A tyrosine on a strand, next to a helix rich in charged side chains, marks this site on Immunity protein 7 from Chryseobacterium. The binder is an antibody Fv, made of heavy and light variable domains. All structures and outcomes here are computed rather than measured, so real binding may differ.

Target sequence: MFDYKGWLTLSYDPYEEDAIKLKEQISDLNEHIINLNNNAQFAKVINCNENYTLSLIGTLNHENGMINELKQLLNFIGKILPGTYGVIYYRDQDGLNYNSYIVLRLAKSKVEILSDYILSPCIPTIED

Starting antibody: VH: QVQLQESGPGLVKPSETLSLTCTVSGFDMEFAFLHWVRQAPGKGLEWLGVILFMDETYYNTPFTSRLTISVDTSKNQFSLKLSSVTAADTAVYYCARSKGSAIEHWGQGTLVTVSS VL: EIVLTQSPDFQSVTPKEKVTITCRASQSIDDDLHWYQQKPDQSPKLLIKHASELESGIPSRFSGSGSGTDFTLTINSLEAEDAATYYCQQRHGSILTFGQGTKLEIK

Folding the sequences together gives this model.
Amino acid sequence: MFDYKGWLTLSYDPYEEDAIKLKEQISDLNEHIINLNNNAQFAKVINCNENYTLSLIGTLNHENGMINELKQLLNFIGKILPGTYGVIYYRDQDGLNYNSYIVLRLAKSKVEILSDYILSPCIPTIED
Amino acid sequence: QVQLQESGPGLVKPSETLSLTCTVSGFDMEFAFLHWVRQAPGKGLEWLGVILFMDETYYNTPFTSRLTISVDTSKNQFSLKLSSVTAADTAVYYCARSKGSAIEHWGQGTLVTVSS
Amino acid sequence: EIVLTQSPDFQSVTPKEKVTITCRASQSIDDDLHWYQQKPDQSPKLLIKHASELESGIPSRFSGSGSGTDFTLTINSLEAEDAATYYCQQRHGSILTFGQGTKLEIK
């Protein structure tokens, strides 16, 4: 079992937002996601009062290269929407860290891989 | 396939309102930039305006008092209304979709004649 | 408003020759300049975006160059089917503008 869940606050300029440029890049991101999803709805752009958030949620039987796909997506977003920040938690129950989440963090156009100390270890913190 | 198709009356009387509809398919209207462009007979292309993300509009300066662009997502349509038309508004009207700052997809165009 | 001025307005050209069309912007628009081809009774077709990026499906004889205020569309061995009107376009800010057009005829 492999699962991931996260969110990104979408932004073009972290200091003074350019509304038209932001929406151009969100439009491009949305089309990229549609192609990436291959008819599966694992990523979605949500508009709440001109605050745009990318939601990412999925569960797979096996990892099958999804970690690399998530990293590539975050790198793409960091390039076209440089003000964006957020996190994706993932857990590979078939991997070496079967009892823990790993966190991919996007900030300042950089993707970092972090250990999770909030929900992990899943046994006993969230499971028994 | 991205598709855009204009529809509406081909003849409008002076001083009345020109009303056109564009039916779209093959893309997500929620995050789209949707334009109206016109071309008078034998003349160049003239951008009228854009509606983006189903809400925000920008109109070319000469049209700010006369032009309204709106969206009906339930019908996959966006519309043009141009009030107080004259013979100078006779043109082929195109609906279009941009990606970035370039217009990538165009409708086939529809001729609207303003005549008594 | 950013005005785009094309040159020439009209050109009669021989097949297989090189054709150059220019577009000048009234202020800097970086590389936000796009080129379109329009054949009689047809919609415009995007050829080149961001000054030099050839659109998918467009023949490689078309190319573009420039940045800032001065831009060029080049056809490197004109074919009969290239007889059309060509437009440059920008949307650097909120207002989109087209050049006045350049008509190419085969002769």

Numbering runs sequentially along each chain and follows no antibody scheme. The target presents Val45 and Tyr52 on strands, and helical residues from Ile20 to Ile34. In the starting model, the heavy chain makes most of the contacts, including salt bridges from heavy Arg97 and Lys99 to target Glu31, while light Arg91 pairs with target Glu24. Each variant is made from, and compared with, the parent sequence, meaning the best design so far.

What happens with heavy p.Glu56Asp, which shortens a CDR-H2 side chain that forms a salt bridge with target Lys23?

Result: The substitution is predicted to be neutral, and the parent sequence stays. Aspartate still pairs with the lysine, which suggests that either length of acidic side chain can reach it.

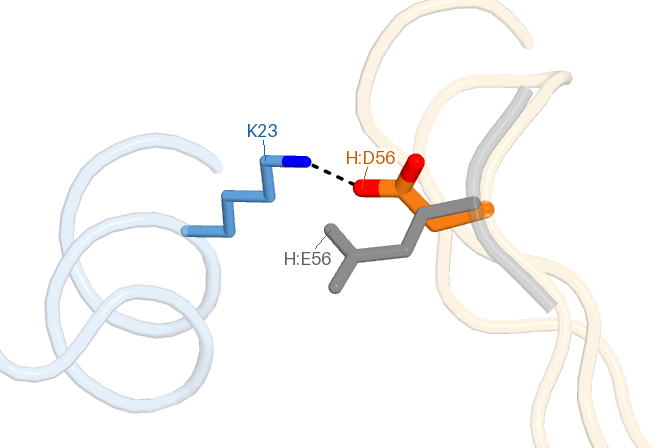
Heavy p.Glu56Asp beside target Lys23, with the old side chain in gray, the new one in orange and the target in blue. These views use one predicted model apiece and draw its polar contacts as dashes; the description keeps to bonds found in a majority of the models.

Heavy Phe53, in CDR-H2, rests against target Lys23, Ile26 and Tyr52. How does heavy p.Phe53Ile fare?

Result: This variant is a far poorer predicted binder and is dropped. It cannot be placed reliably on the target, so its contacts are unknown. Isoleucine is also hydrophobic, but it branches right beside the backbone, a shape that may fit badly here.

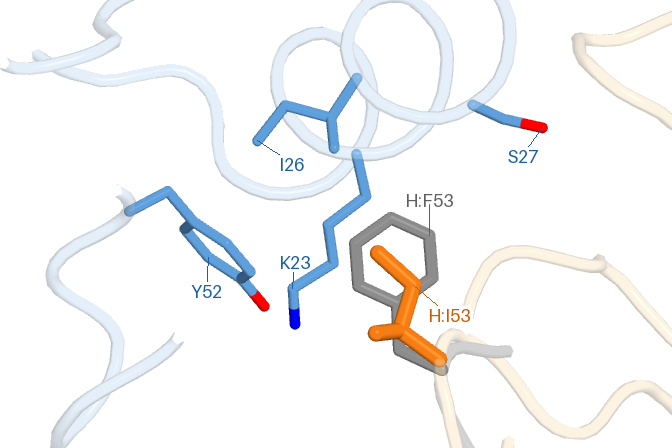
Heavy p.Phe53Ile with target Lys23, Ile26, Ser27 and Tyr52.

In CDR-H3, heavy Ser101 only grazes target Glu24. What does heavy p.Ser101Gly do?

Result: The calculation favors it, and it becomes the parent sequence. The backbone of heavy Gly101 now forms a hydrogen bond with target Glu24. Glycine allows backbone angles that other residues resist, which may let the loop settle against the helix.

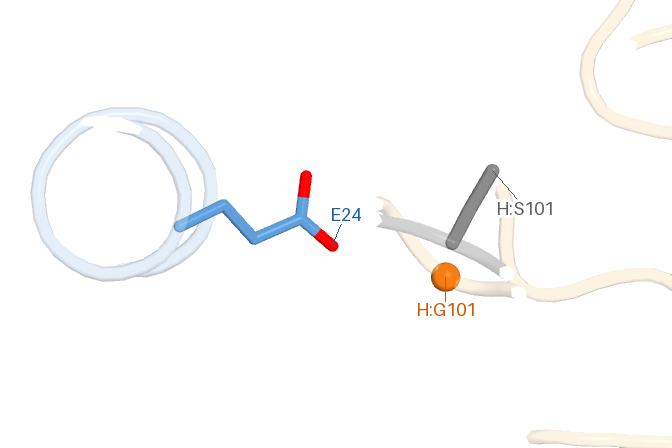
Heavy p.Ser101Gly next to target Glu24.

Heavy Phe31, in CDR-H1, lies across target Ile26, Asn30, Val45 and Tyr52 and makes a backbone hydrogen bond to target Ser27. What follows from heavy p.Phe31Lys?

Result: The substitution is predicted to be strongly deleterious, so phenylalanine stays. The model finds no dependable arrangement for the complex. A likely reason is that a flexible, charged side chain is a poor replacement for a broad ring over a largely nonpolar patch.

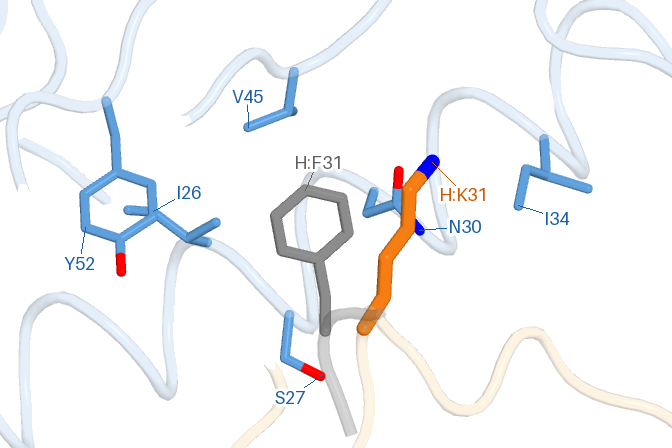
Heavy p.Phe31Lys laid onto the earlier design's pose, with target Ile26, Ser27, Asn30, Ile34, Val45 and Tyr52.

What is the effect of light p.Asp32Glu, at a CDR-L1 position with no consistent contact to the target?

Result: Predicted binding is about the same, and the substitution is not kept. The longer glutamate just brushes target Lys21. Their charges are complementary, but so marginal a contact probably adds little.

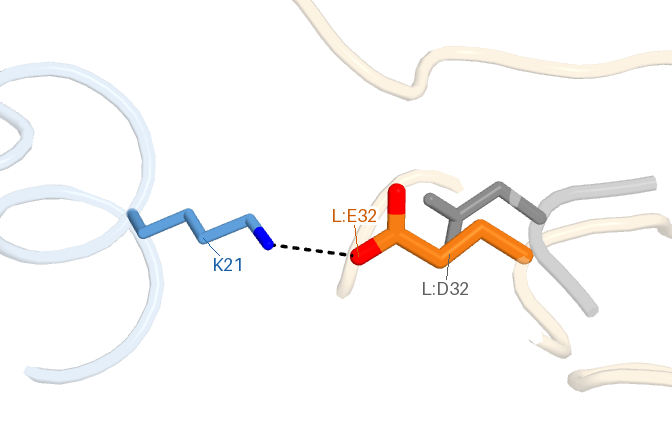
Light p.Asp32Glu near target Lys21.

The ring of heavy Phe33, in CDR-H1, leans on target Lys23 and Glu24. How does the complex respond to heavy p.Phe33Ala?

Result: The variant is heavily disfavored by the calculation and is set aside. The antibody shifts on the target, leaving the alanine in faint contact with target Tyr15. Light Asp32 gains a salt bridge to target Lys21, but heavy Phe53 leaves target Tyr52, heavy Lys99 loses its salt bridge to target Glu31, and heavy Gly101 loses its hydrogen bond to target Glu24. The ring therefore seems to support the orientation on which other contacts depend.

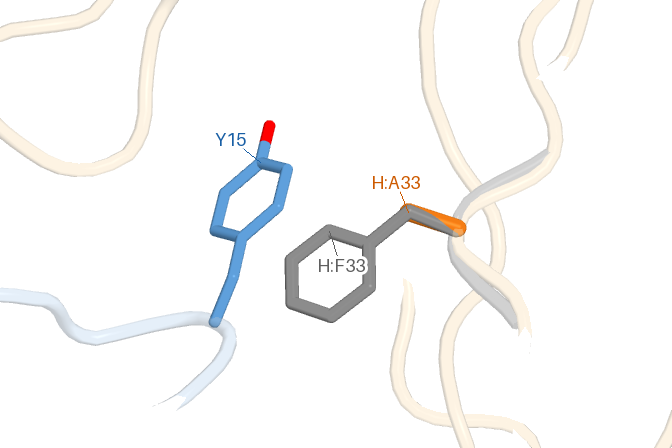
Heavy p.Phe33Ala with target Tyr15, the old binder laid onto the new pose.

Light Ser94, in CDR-L3, scarcely reaches target Ile20. What comes of light p.Ser94Ile?

Result: The calculation has no clear preference, so serine remains. The new isoleucine does nestle against target Ile20, a natural hydrophobic pairing, and the contacts do not explain why this brings no gain.

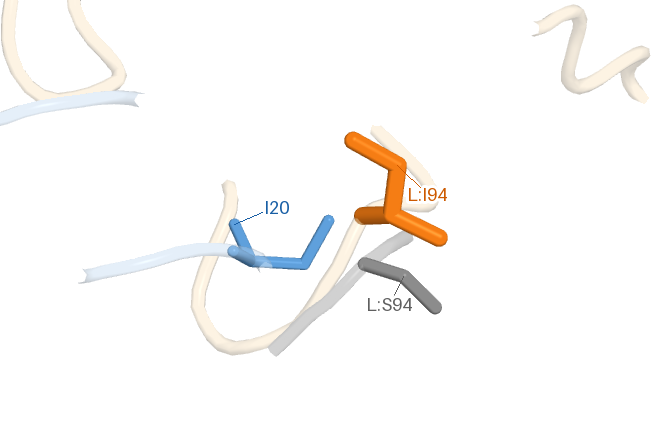
Light p.Ser94Ile alongside target Ile20.

Heavy Gly100, in CDR-H3, makes only glancing contact with target Glu24. What happens when heavy p.Gly100His gives it a side chain?

Result: The substitution is predicted to be beneficial and joins heavy Gly101 in the parent sequence. Histidine lies against target Glu24 and Asp28, with a backbone hydrogen bond to the former and a further hydrogen bond to the latter. Heavy Gly101 gives up its own bond to target Glu24. The trade probably pays because a polar ring can both cover this acidic stretch of helix and bond to it.

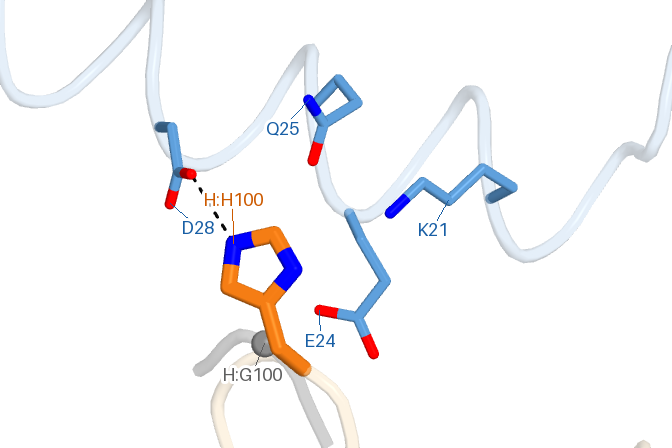
Heavy p.Gly100His with target Lys21, Glu24, Gln25 and Asp28.

How does heavy p.Leu52Trp perform, enlarging a CDR-H2 residue that sits against target Lys23?

Result: It is neither a better nor a poorer predicted binder, and leucine is retained. Tryptophan contacts target Ile20 instead, while heavy Tyr58 loses its contact with that residue and heavy Phe31 picks up target Tyr52. The extra bulk appears to redistribute the packing with no net benefit.

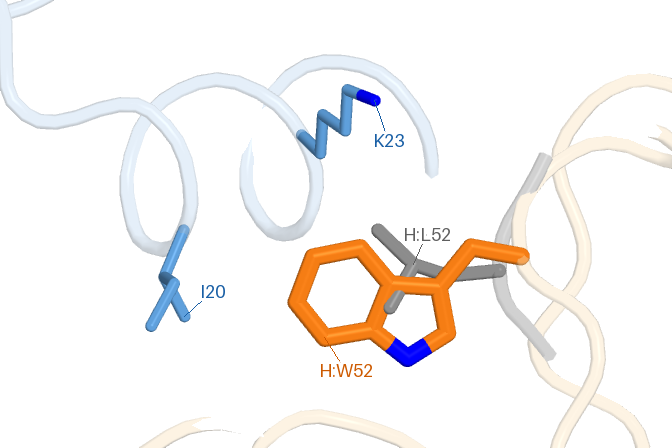
Heavy p.Leu52Trp with target Ile20 and Lys23.

What if heavy p.Phe53Ser puts a small polar group where the ring meets target Lys23, Ile26 and Tyr52?

Result: A strongly deleterious effect is predicted, and the parent sequence stands. Serine keeps only a slight touch on target Lys23, although heavy Phe31 gains contact with target Tyr52. Serine is probably too small and polar to cover the surface between helix and strand.

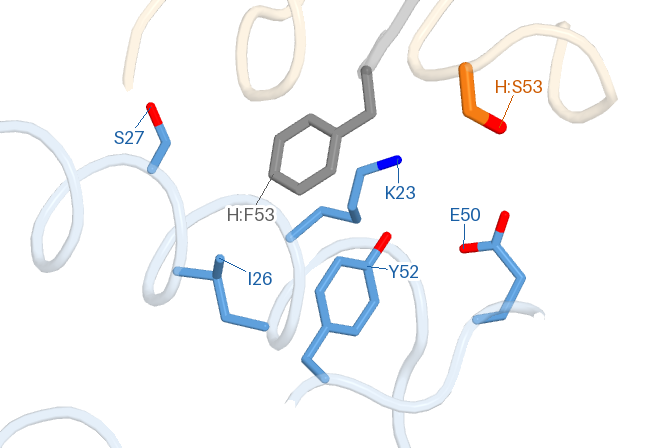
Heavy p.Phe53Ser with target Lys23, Ile26, Ser27, Glu50 and Tyr52.

Heavy p.Phe53Asn replaces the same ring, which touches target Lys23, Ile26 and Tyr52, with a short amide. How does it compare?

Result: This is a poorer predicted binder and is not carried forward. Asparagine forms a hydrogen bond to target Tyr52, but the ring's packing is gone. The polar bond apparently does not repay the loss of nonpolar contact.

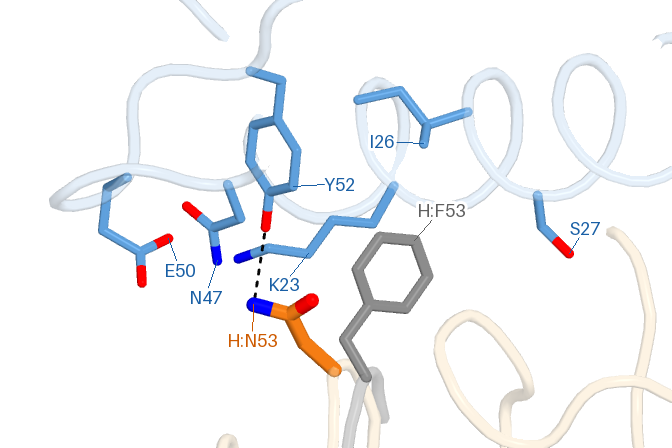
Heavy p.Phe53Asn with target Lys23, Ile26, Ser27, Asn47, Glu50 and Tyr52.

And what of heavy p.Phe53Leu, an aliphatic replacement for the ring that lies against target Lys23, Ile26 and Tyr52?

Result: The substitution is predicted to be neutral, leaving the parent sequence unchanged. Leucine keeps the same partners, and nearby heavy Asp55 gains a salt bridge to target Lys23 and a hydrogen bond to target Tyr52. Aromaticity thus seems dispensable, though those new bonds may compensate in part. Leucine branches farther from the backbone than isoleucine, which may explain why the two isomers fare so differently.

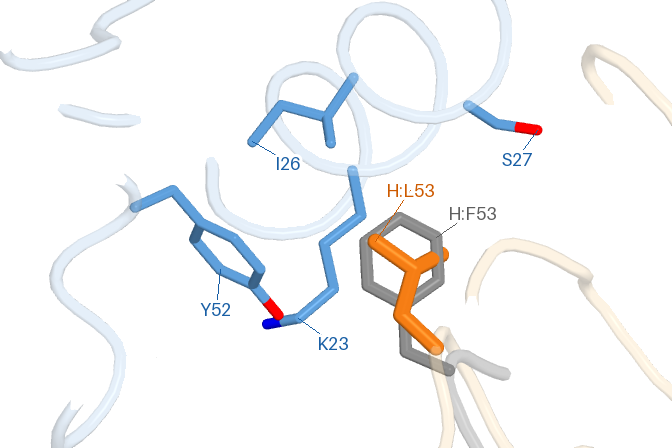
Heavy p.Phe53Leu among target Lys23, Ile26, Ser27 and Tyr52.

Heavy His100 covers target Glu24 and Asp28 and has hydrogen bonds to both. What does heavy p.His100Ser change?

Result: The calculation disfavors the variant, so histidine stays. Serine still bonds to target Asp28, and heavy Gly101 recovers its backbone bond to target Glu24. With similar hydrogen bonding in place, the missing ring contact is the likely cost.

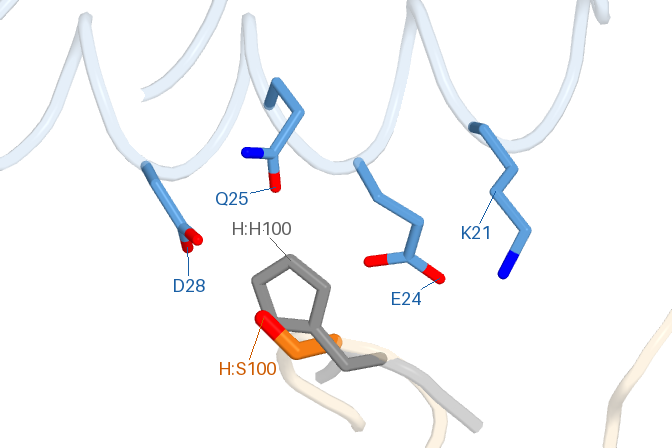
Heavy p.His100Ser with target Lys21, Glu24, Gln25 and Asp28.

Heavy Asp28, in CDR-H1, forms a hydrogen bond with target Asn30. Does heavy p.Asp28Ser make a difference?

Result: Little change is predicted, and the parent sequence keeps its aspartate. Serine loses the bond and only skims target Asn30, which suggests that this interaction contributes little.

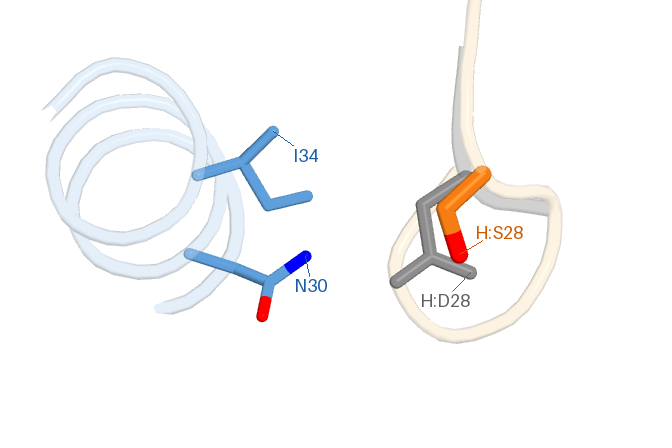
Heavy p.Asp28Ser near target Asn30 and Ile34.

How does heavy p.Phe53Gln fare, with a longer amide in place of the ring that contacts target Lys23, Ile26 and Tyr52?

Result: It is predicted to be deleterious and is not adopted. Glutamine reaches target Lys23 and Tyr52 but loses Ile26. Its polar tip is probably a poor match for that hydrophobic residue, which both phenylalanine and leucine touch.

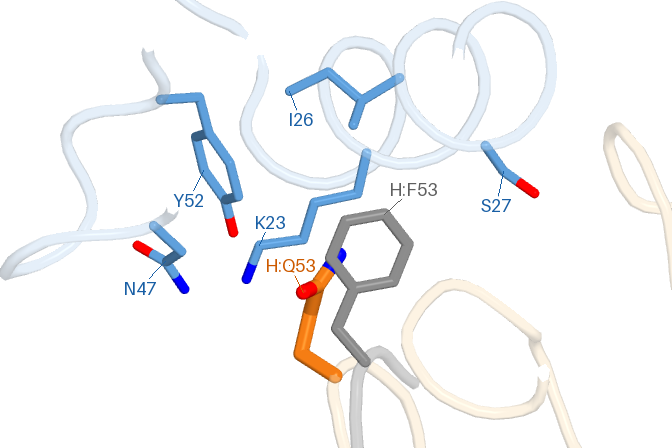
Heavy p.Phe53Gln with target Lys23, Ile26, Ser27, Asn47 and Tyr52.

What happens when light p.Ser94Gly removes the side chain of a residue that hardly meets target Ile20?

Result: The variant is an equivalent predicted binder, and serine stays. Glycine makes the same faint contact. Since serine, isoleucine and glycine fare alike, this position appears tolerant.

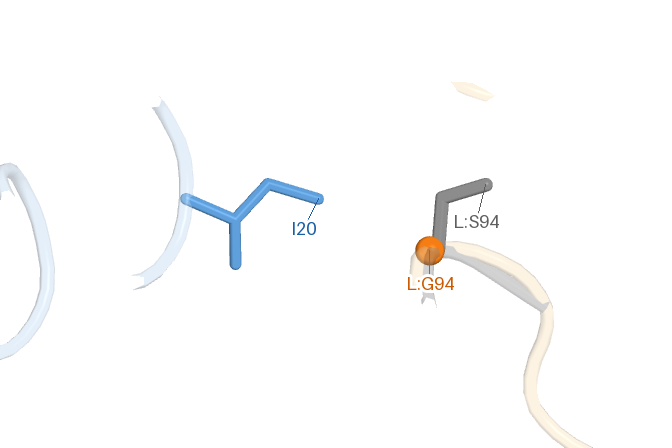
Light p.Ser94Gly beside target Ile20.

The best design overall is heavy p.Gly100His + p.Ser101Gly, with the light chain unchanged. It is a far better predicted binder than the starting antibody, and its interface is modelled with confidence.

Final antibody: VH: QVQLQESGPGLVKPSETLSLTCTVSGFDMEFAFLHWVRQAPGKGLEWLGVILFMDETYYNTPFTSRLTISVDTSKNQFSLKLSSVTAADTAVYYCARSKHGAIEHWGQGTLVTVSS VL: EIVLTQSPDFQSVTPKEKVTITCRASQSIDDDLHWYQQKPDQSPKLLIKHASELESGIPSRFSGSGSGTDFTLTINSLEAEDAATYYCQQRHGSILTFGQGTKLEIK

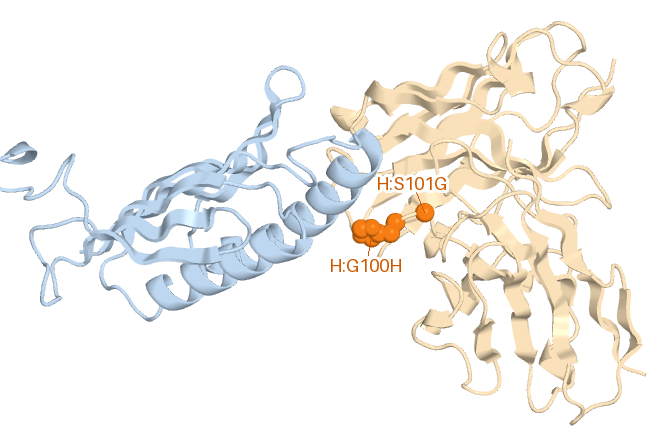
The whole final complex, with the target in pale blue, the binder in pale orange and the side chains that differ from the start as orange spheres.

What does this target want from a binder?

The predictions favor large hydrophobic side chains at the core of the interface: heavy Phe31 over target Ile26, Asn30 and Val45, heavy Phe33 along target Ile20, Lys23 and Glu24, and phenylalanine or leucine at heavy 53 against target Lys23, Ile26 and Tyr52. In CDR-H3, they favor glycine at heavy 101 and histidine at heavy 100, which combines packing with hydrogen bonds to target Glu24 and Asp28.

The modelled complex also keeps an acidic residue at heavy 56 for target Lys23, along with the basic heavy Arg97 and Lys99 for target Glu31 and light Arg91 for target Glu24, although no variant tests those basic residues. Heavy 28 and 52 and light 32 and 94 accept the substitutions tried without predicted gain. The calculation argues against lysine at heavy 31, trimming heavy 33 to alanine or heavy 100 to serine, and putting isoleucine or a polar side chain at heavy 53.